Student: The target is a metallo-beta-lactamase domain-containing protein from the Terrabacteria group: MANELSGNVKPIAPGDRIEAAGIKIEAVPAYNTVESRLEAHPQRNRWVGYVLELGGRTYYHAGDTDHLPELERLRSEVAFVPIGGTFTMDADEAAGLVKKISPKVAVPMHYGFVVGSKTDAQRFKKAARPVEVAILTPTNAFKQ

The starting design, our first template, is a 71-residue minibinder: MSDILTVEGKRFRLIGELRAKESPPPSRLYIYEPDPDDPDPDAEPIVAFAHTDPDGDPVTAVLSSNNVIIV

Predicted starting complex, target first:
Amino acid sequence: MANELSGNVKPIAPGDRIEAAGIKIEAVPAYNTVESRLEAHPQRNRWVGYVLELGGRTYYHAGDTDHLPELERLRSEVAFVPIGGTFTMDADEAAGLVKKISPKVAVPMHYGFVVGSKTDAQRFKKAARPVEVAILTPTNAFKQ
Amino acid sequence: MSDILTVEGKRFRLIGELRAKESPPPSRLYIYEPDPDDPDPDAEPIVAFAHTDPDGDPVTAVLSSNNVIIV
């Protein structure tokens, strides 16, 4: 039986594990440690990234985080990591994290995509080798 | 987030959102199931990630059982 209520919000915190609609989801820490951006994502806020299983694959979505030691033990087939730099990891820092996780594919997020620059994504791809990087192009999947 | 999404020609209905308690959470996860008004026995739940970023699109990816789809 699927959940029929639209817009239900379930709060989560690092370490929480839930299953919804047959999807297993674990919340993991997401916070900054670099001094110049600590205020953007402070550890005390208990913000999260996500690890989930869907269709026999594991996915890690980092959320807004720096490279945390506890993230290095994560295993996933696909990892989405921020590379924007100002309030999150930059491309080089994110490459360091994905090399520790060693996913089959890393997907950069939070770069100057809307303003047309893909330089950060290309820098991430080069720095993350030999981890495969997929620089994905937007579709209209969420637009109605 | 919209209550209804169309993904690859199929309709999905929002059934839940996961996010941290401390507001405003930068990353949110949404779960959709196939719309019961547009049944498809092969359609499976999807997951959408959204980001609270004032300068960009709030949604970064949609996951299905077989694919990753970017918005």

What is the site like?

Tutor: Binder strand 2 pairs with the target backbone from Asn8 to Ile12. Other strands cover hydrophobic target residues, including Tyr50, Leu52 and Phe80, while a loop lies against target Trp47. All structures and outcomes here are predictions, with no measurements behind them.

Student: Tell me what Ser27 to Val with Asp57 to Phe does to affinity.

Tutor: It lowers predicted affinity sharply. Ser27, in strand 3, has a backbone hydrogen bond to target Tyr50; Val27 meets target Leu54 instead, in a different pose. Loop position 57 has no lasting contact either way, and neither mutation can be blamed alone.

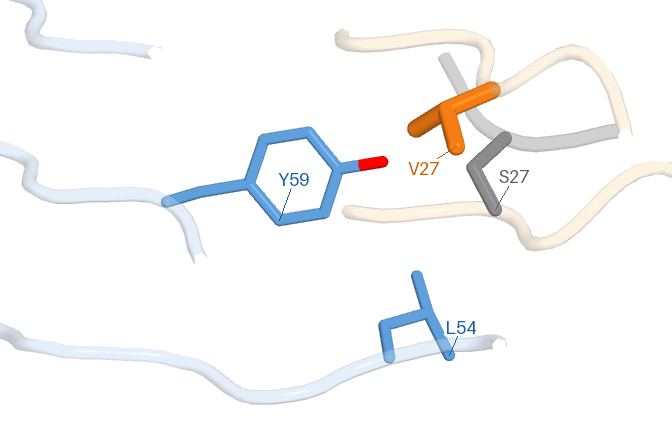
Ser27 to Val near target Leu54 and Tyr59, with the old binder overlaid on the new pose (old side chain gray, new orange, target blue). Here and below, any dashes link polar atoms that lie close in one sampled model; a bond that most other predictions lack is treated as absent in the text.

Student: What verdict would you give Pro24 to Arg with Asn66 to Gly?

Tutor: Unfavourable; predicted binding goes down. Loop position 24 still grazes target Trp47. Gly66, in strand 6, gains backbone hydrogen bonds to target Arg57 and Tyr59, but binder Glu22 and Ile70 lose theirs to target Trp47 and Thr139, possibly a poor trade.

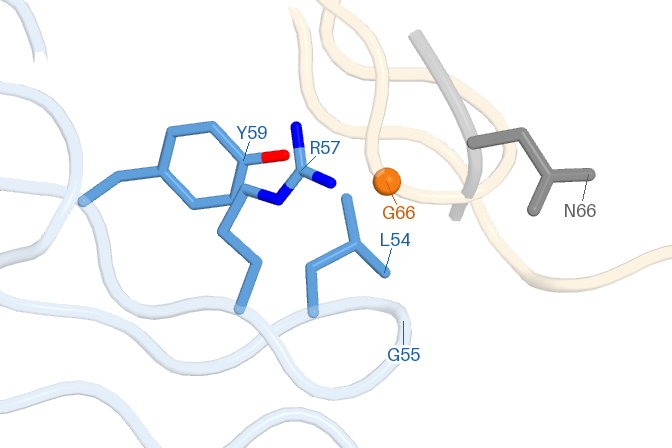
Asn66 to Gly near target Leu54, Gly55, Arg57 and Tyr59.

Student: How's binding affected by Ser27 to Val with Val71 to Leu?

Tutor: Very negatively, in the prediction. Position 27 swaps its hydrogen bond for contact with target His61. Terminal Val71 rests on target Phe142, whereas leucine only skims Thr139 and Asn140. Binder Leu63 also leaves target Leu52, so lost hydrophobic packing may contribute.

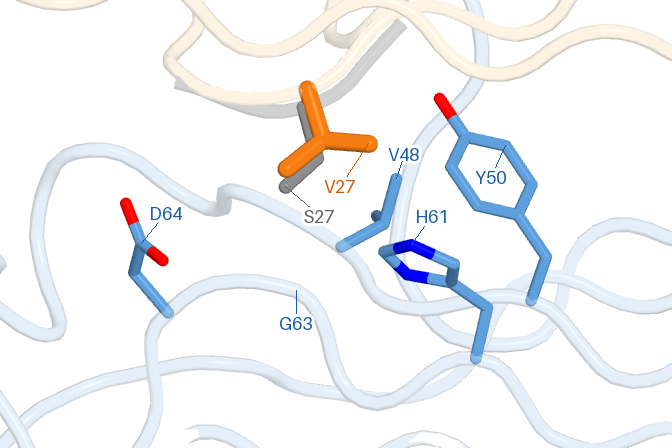
Ser27 to Val near target Tyr50, His61 and Gly63.

Student: Is binding lost with Asp53 to Ser and Thr60 to Ile?

Tutor: No, it's predicted to be preserved. Loop residue Ser53 now brushes target His110, and position 60, in strand 5, stops brushing target His61. Both contacts seem marginal. Binder Leu63 leaves target Leu52 here too, so that loss alone looks tolerable. The template stays.

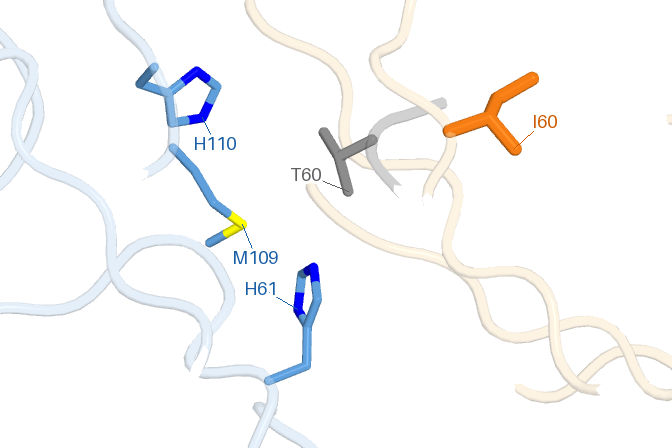
Thr60 to Ile near target His61, Met109 and His110.

Student: Is Asp57 to Phe with Thr60 to Ile expected to enhance or reduce affinity?

Tutor: It's expected to do neither. Neither new side chain holds onto the target, so their added hydrophobicity probably goes unused. Binder His51 gains target His61, Gly63 and Met109, while binder Leu63 again loses Leu52.

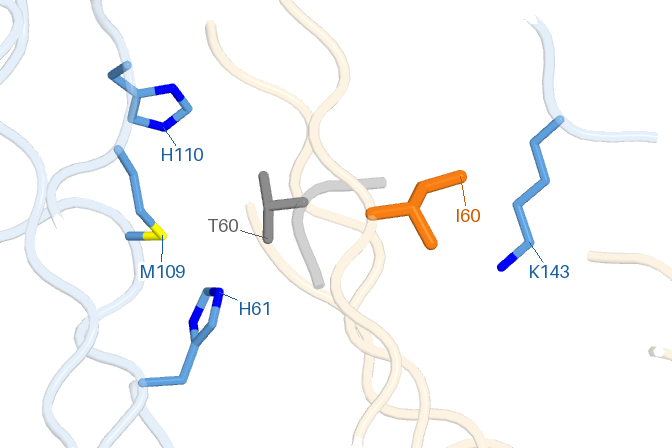
Thr60 to Ile near target His61, Met109, His110 and Lys143.

Student: Tell me what Glu17 to Asn with Arg19 to Gln does to affinity.

Tutor: It lowers predicted affinity. Both strand 2 positions keep their backbone pairing and their contact with target Val9, though both lose a charge. Elsewhere, binder His51 lets go of target His110, and binder Glu33 of target Ala21, so the cost may be indirect.

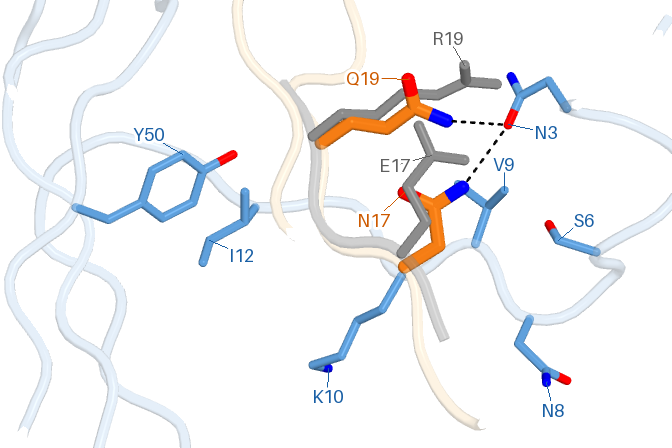
Glu17 to Asn and Arg19 to Gln near target Asn8, Val9, Lys10 and Ile12.

Student: Your verdict on a design with Ala20 to Trp and Leu63 to Glu?

Tutor: Strongly unfavourable; predicted binding falls far. In the template, loop residue Ala20 sits against target Trp47, and Leu63, in strand 5, against target Leu52, Tyr59 and Phe80. Tryptophan may be too bulky, and glutamate's charge costly to bury, but this design cannot be placed reliably, so its contacts are unknown.

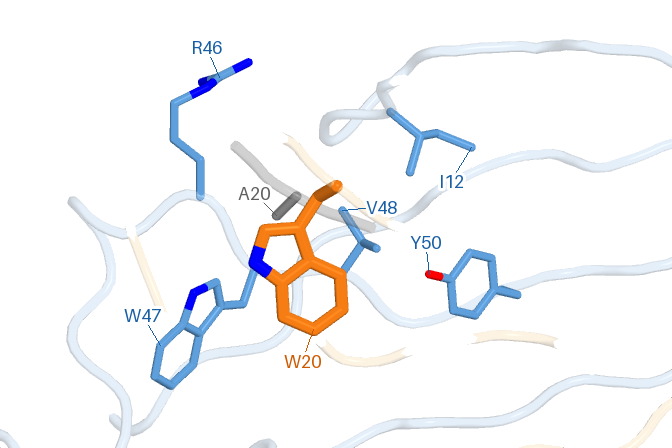
Ala20 to Trp with target Ile12, Arg46, Trp47 and Tyr50.

Student: How's binding affected by Gly16 to Asn with Lys21 to Ser?

Tutor: As modelled, it isn't, really. Gly16, in strand 2, only grazes target Asn8; asparagine reaches target Lys10, and binder Ile15 pairs with Asn8's backbone. Loop position 21 still skims target Pro11 and Ile12. The extra contacts bring no evident benefit, and the template stays.

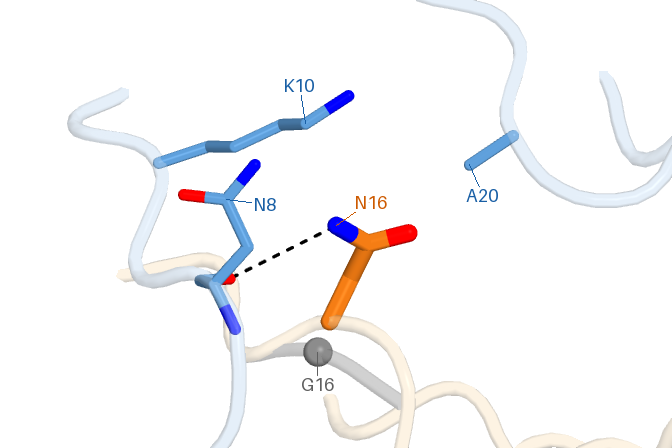
Gly16 to Asn near target Asn8, Lys10 and Ala20.

Student: Is binding lost with Pro24 to Arg and Ala61 to Val?

Tutor: Yes, predicted binding declines steeply. The binder sits differently: position 61, in strand 5, leaves target Phe80 and just reaches Ala21 and Ile23, while Arg24 finds no regular partner. A looser loop or valine's extra bulk could be responsible.

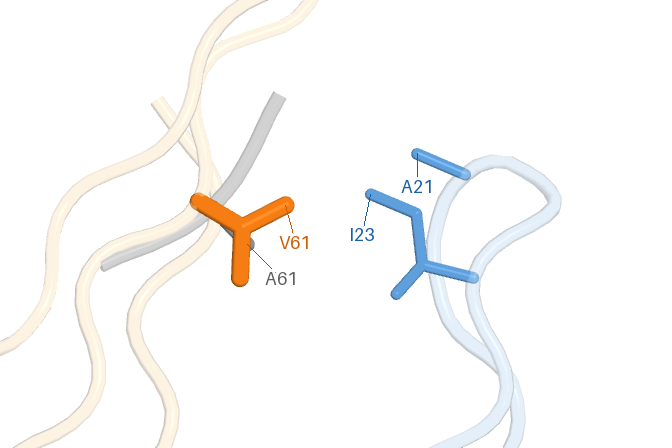
Ala61 to Val near target Ala21 and Ile23, with the old binder overlaid on the new pose.

Student: Is Leu63 to Phe with Ile70 to Met expected to be affinity-enhancing or affinity-reducing?

Tutor: Expected to be reducing. Phe63 keeps leucine's partners, and position 70, in strand 6, exchanges target Pro138 for Phe80. Binder Leu18 loses its backbone hydrogen bond to target Tyr50, perhaps because the new shapes shift the fit.

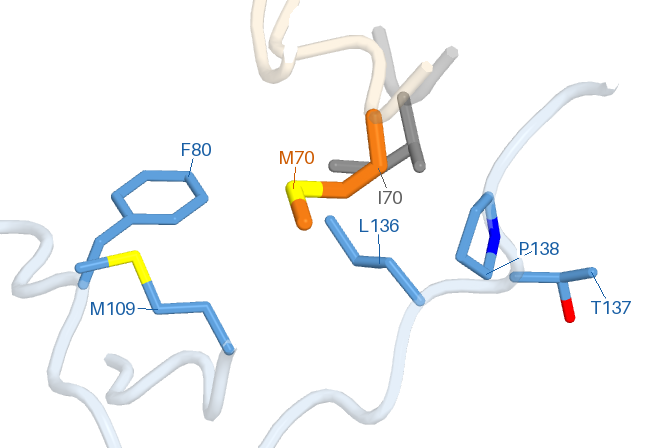
Ile70 to Met near target Phe80, Leu136 and Pro138.

Student: Tell me what Asp53 to Ser with Asn66 to Gly does to affinity.

Tutor: It raises predicted affinity, and this design becomes the template. The contacts don't explain why: position 53 has no stable partner before or after, and Gly66 merely brushes target Tyr59 as well as Arg57. Neither mutation brings a gain in its earlier pairing, so the combination may matter.

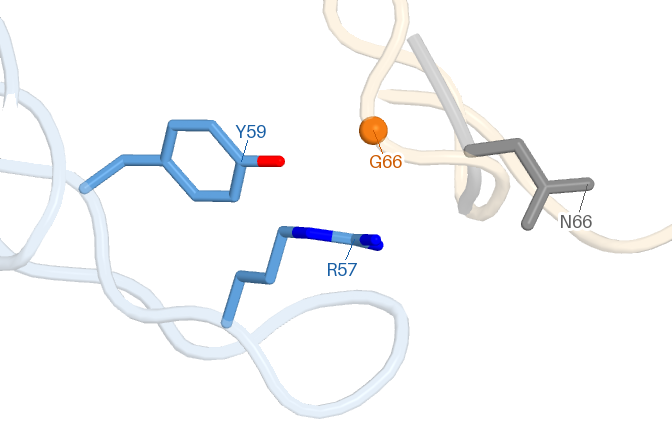
Asn66 to Gly near target Arg57 and Tyr59.

Student: What verdict would you give Glu22 to Lys with Ser27 to Val?

Tutor: Favourable; predicted binding goes up, and both mutations join the template. Lys22 keeps glutamate's loop contacts with target Asn45 and Trp47. Position 27 trades its backbone hydrogen bond for packing against target Tyr50, His61 and Gly63, and binder Leu18 now leans on Tyr50 too. Valine plausibly fills this aromatic patch better, but both earlier Val27 designs fare badly, so any benefit seems to depend on context.

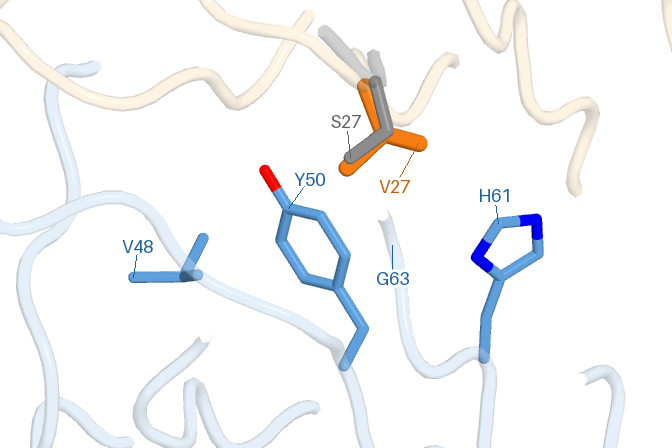
Ser27 to Val near target Val48, Tyr50, His61 and Gly63.

Student: How's binding affected by Leu63 to Lys with Ile70 to Leu?

Tutor: Negatively, by prediction. In this template Leu63 only skims target Leu54 and Tyr59, as does lysine. Leu70 adds target Thr137 and backbone pairing with Thr139. However, binder Val27 loses target Tyr50, and binder His51 loses target His61 and Gly63, which may outweigh those gains.

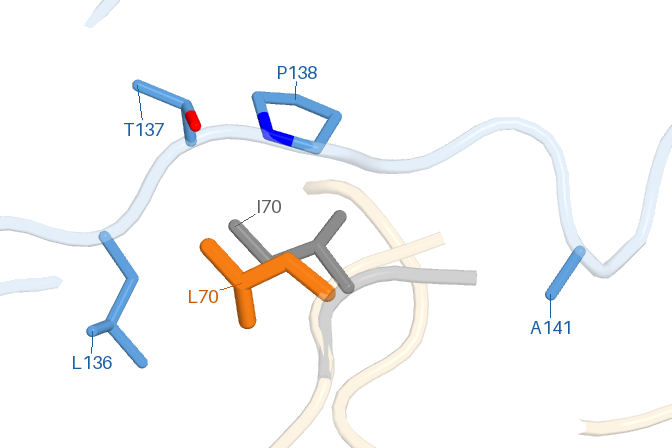
Ile70 to Leu near target Leu136, Thr137 and Pro138.

Student: Is binding lost with Thr60 to Ile and Val71 to Leu?

Tutor: Yes, computed binding declines. Position 60 goes from grazing target Phe80 to resting on Ile23, and the previously unengaged position 71 finds target Leu5. The pose has changed, so these hydrophobic contacts probably come at the expense of the existing fit.

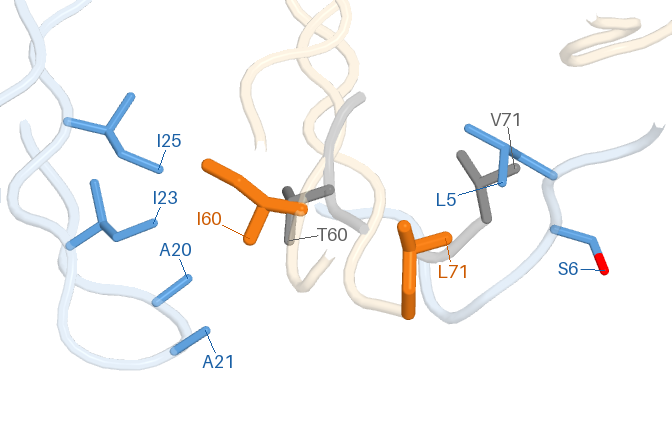
Thr60 to Ile and Val71 to Leu near target Leu5 and Ile23, with the old binder overlaid on the new pose.

Student: Is Pro24 to Phe with Phe49 to Tyr expected to enhance or reduce affinity?

Tutor: Expected to reduce it greatly. Position 24 still hardly meets target Trp47. Phe49, in strand 4, nestles against target Tyr50, Leu52 and His61; tyrosine keeps only His61, suggesting that its hydroxyl suits this largely hydrophobic spot poorly. Binder His51 also loses target His61 and its hydrogen bond to His110. Removing the proline may contribute too.

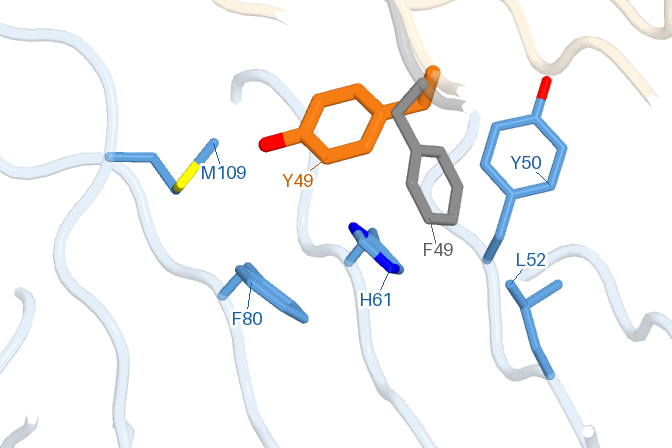
Phe49 to Tyr near target Tyr50, Leu52 and His61.

Student: Tell me what Ala20 to Tyr with Lys22 to Trp does to affinity.

Tutor: It lowers modelled affinity substantially. Both positions leave target Trp47: Tyr20 turns to target Ile12, Ala13 and Arg46, and Trp22 holds nothing steadily. Binder Ser23 and Pro25 take over at Trp47, while binder Leu18 loses target Lys10 and its hydrogen bond to Tyr50. The large rings seem to rearrange the loop.

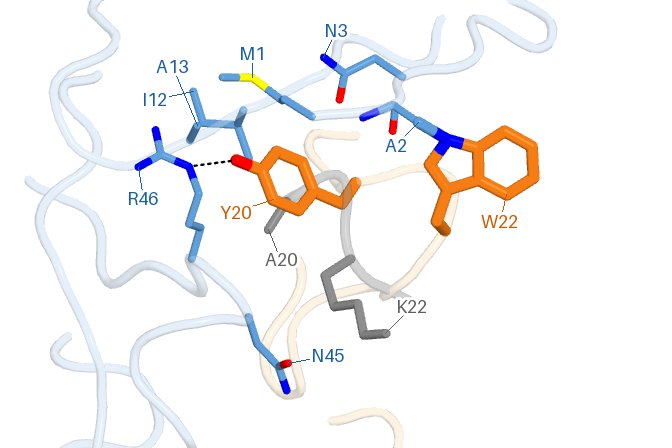
Ala20 to Tyr and Lys22 to Trp near target Ile12, Ala13, Asn45 and Arg46.

Student: Your verdict on Pro25 to Phe with Leu63 to Ala?

Tutor: Very unfavourable; predicted binding drops sharply. Loop position 25 still grazes target Trp47, and Ala63 sits more firmly on target Tyr59 than leucine does. The losses lie elsewhere: binder Leu18's hydrogen bond to target Tyr50, and the contacts of binder His51 and Ser53 with target Gly63 and His110. Either mutation might shift the fit.

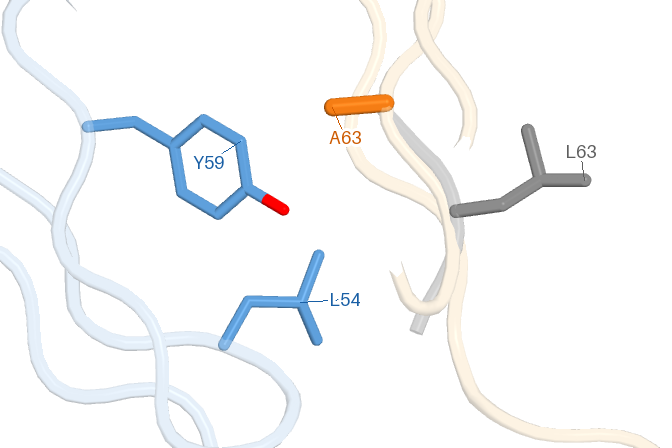
Leu63 to Ala near target Leu54 and Tyr59.

Student: Which design is best overall?

Tutor: The one carrying Glu22 to Lys, Ser27 to Val, Asp53 to Ser and Asn66 to Gly. It is predicted to bind far better than the start, with a confidently modelled interface: MSDILTVEGKRFRLIGELRAKKSPPPVRLYIYEPDPDDPDPDAEPIVAFAHTSPDGDPVTAVLSSGNVIIV

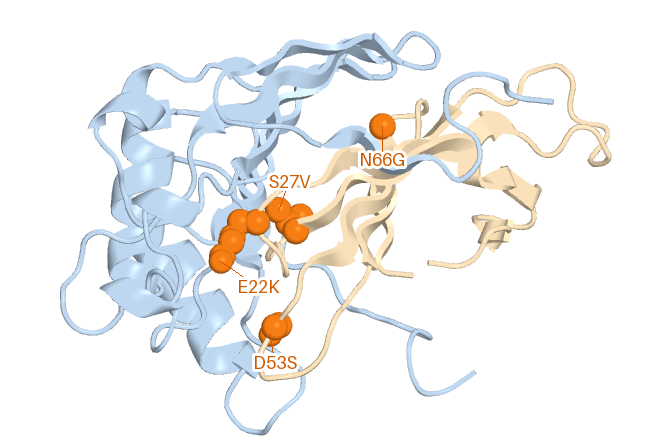
The final complex, with the target pale blue, the binder pale orange and the mutated side chains as orange spheres.

Student: So what does this target want from a binder?

Tutor: The predictions favour backbone pairing from binder positions 15, 17 and 19 to the target's Ser6 to Ile12 stretch, with Glu17 and Arg19 retained. They favour hydrophobic side chains at binder 18, 27, 29 and 49 around target Tyr50, though Val27 succeeds only alongside the other three retained mutations. Binder His51 supplies hydrogen bonds to target Asp64 and His110, while aliphatic Val62, Val68 and Ile70 cover the target's Phe80 and Leu136 region. Beside target Trp47, they favour a small residue at 20 and prolines at 24 and 25.

They disfavour designs with large rings at 20 or 22, tyrosine at 49, or replacements for Leu63, although each of those mutations comes with a second. Above all, they warn against gaining a new contact while shifting the pose or loosening the hold on target Tyr50 and His110.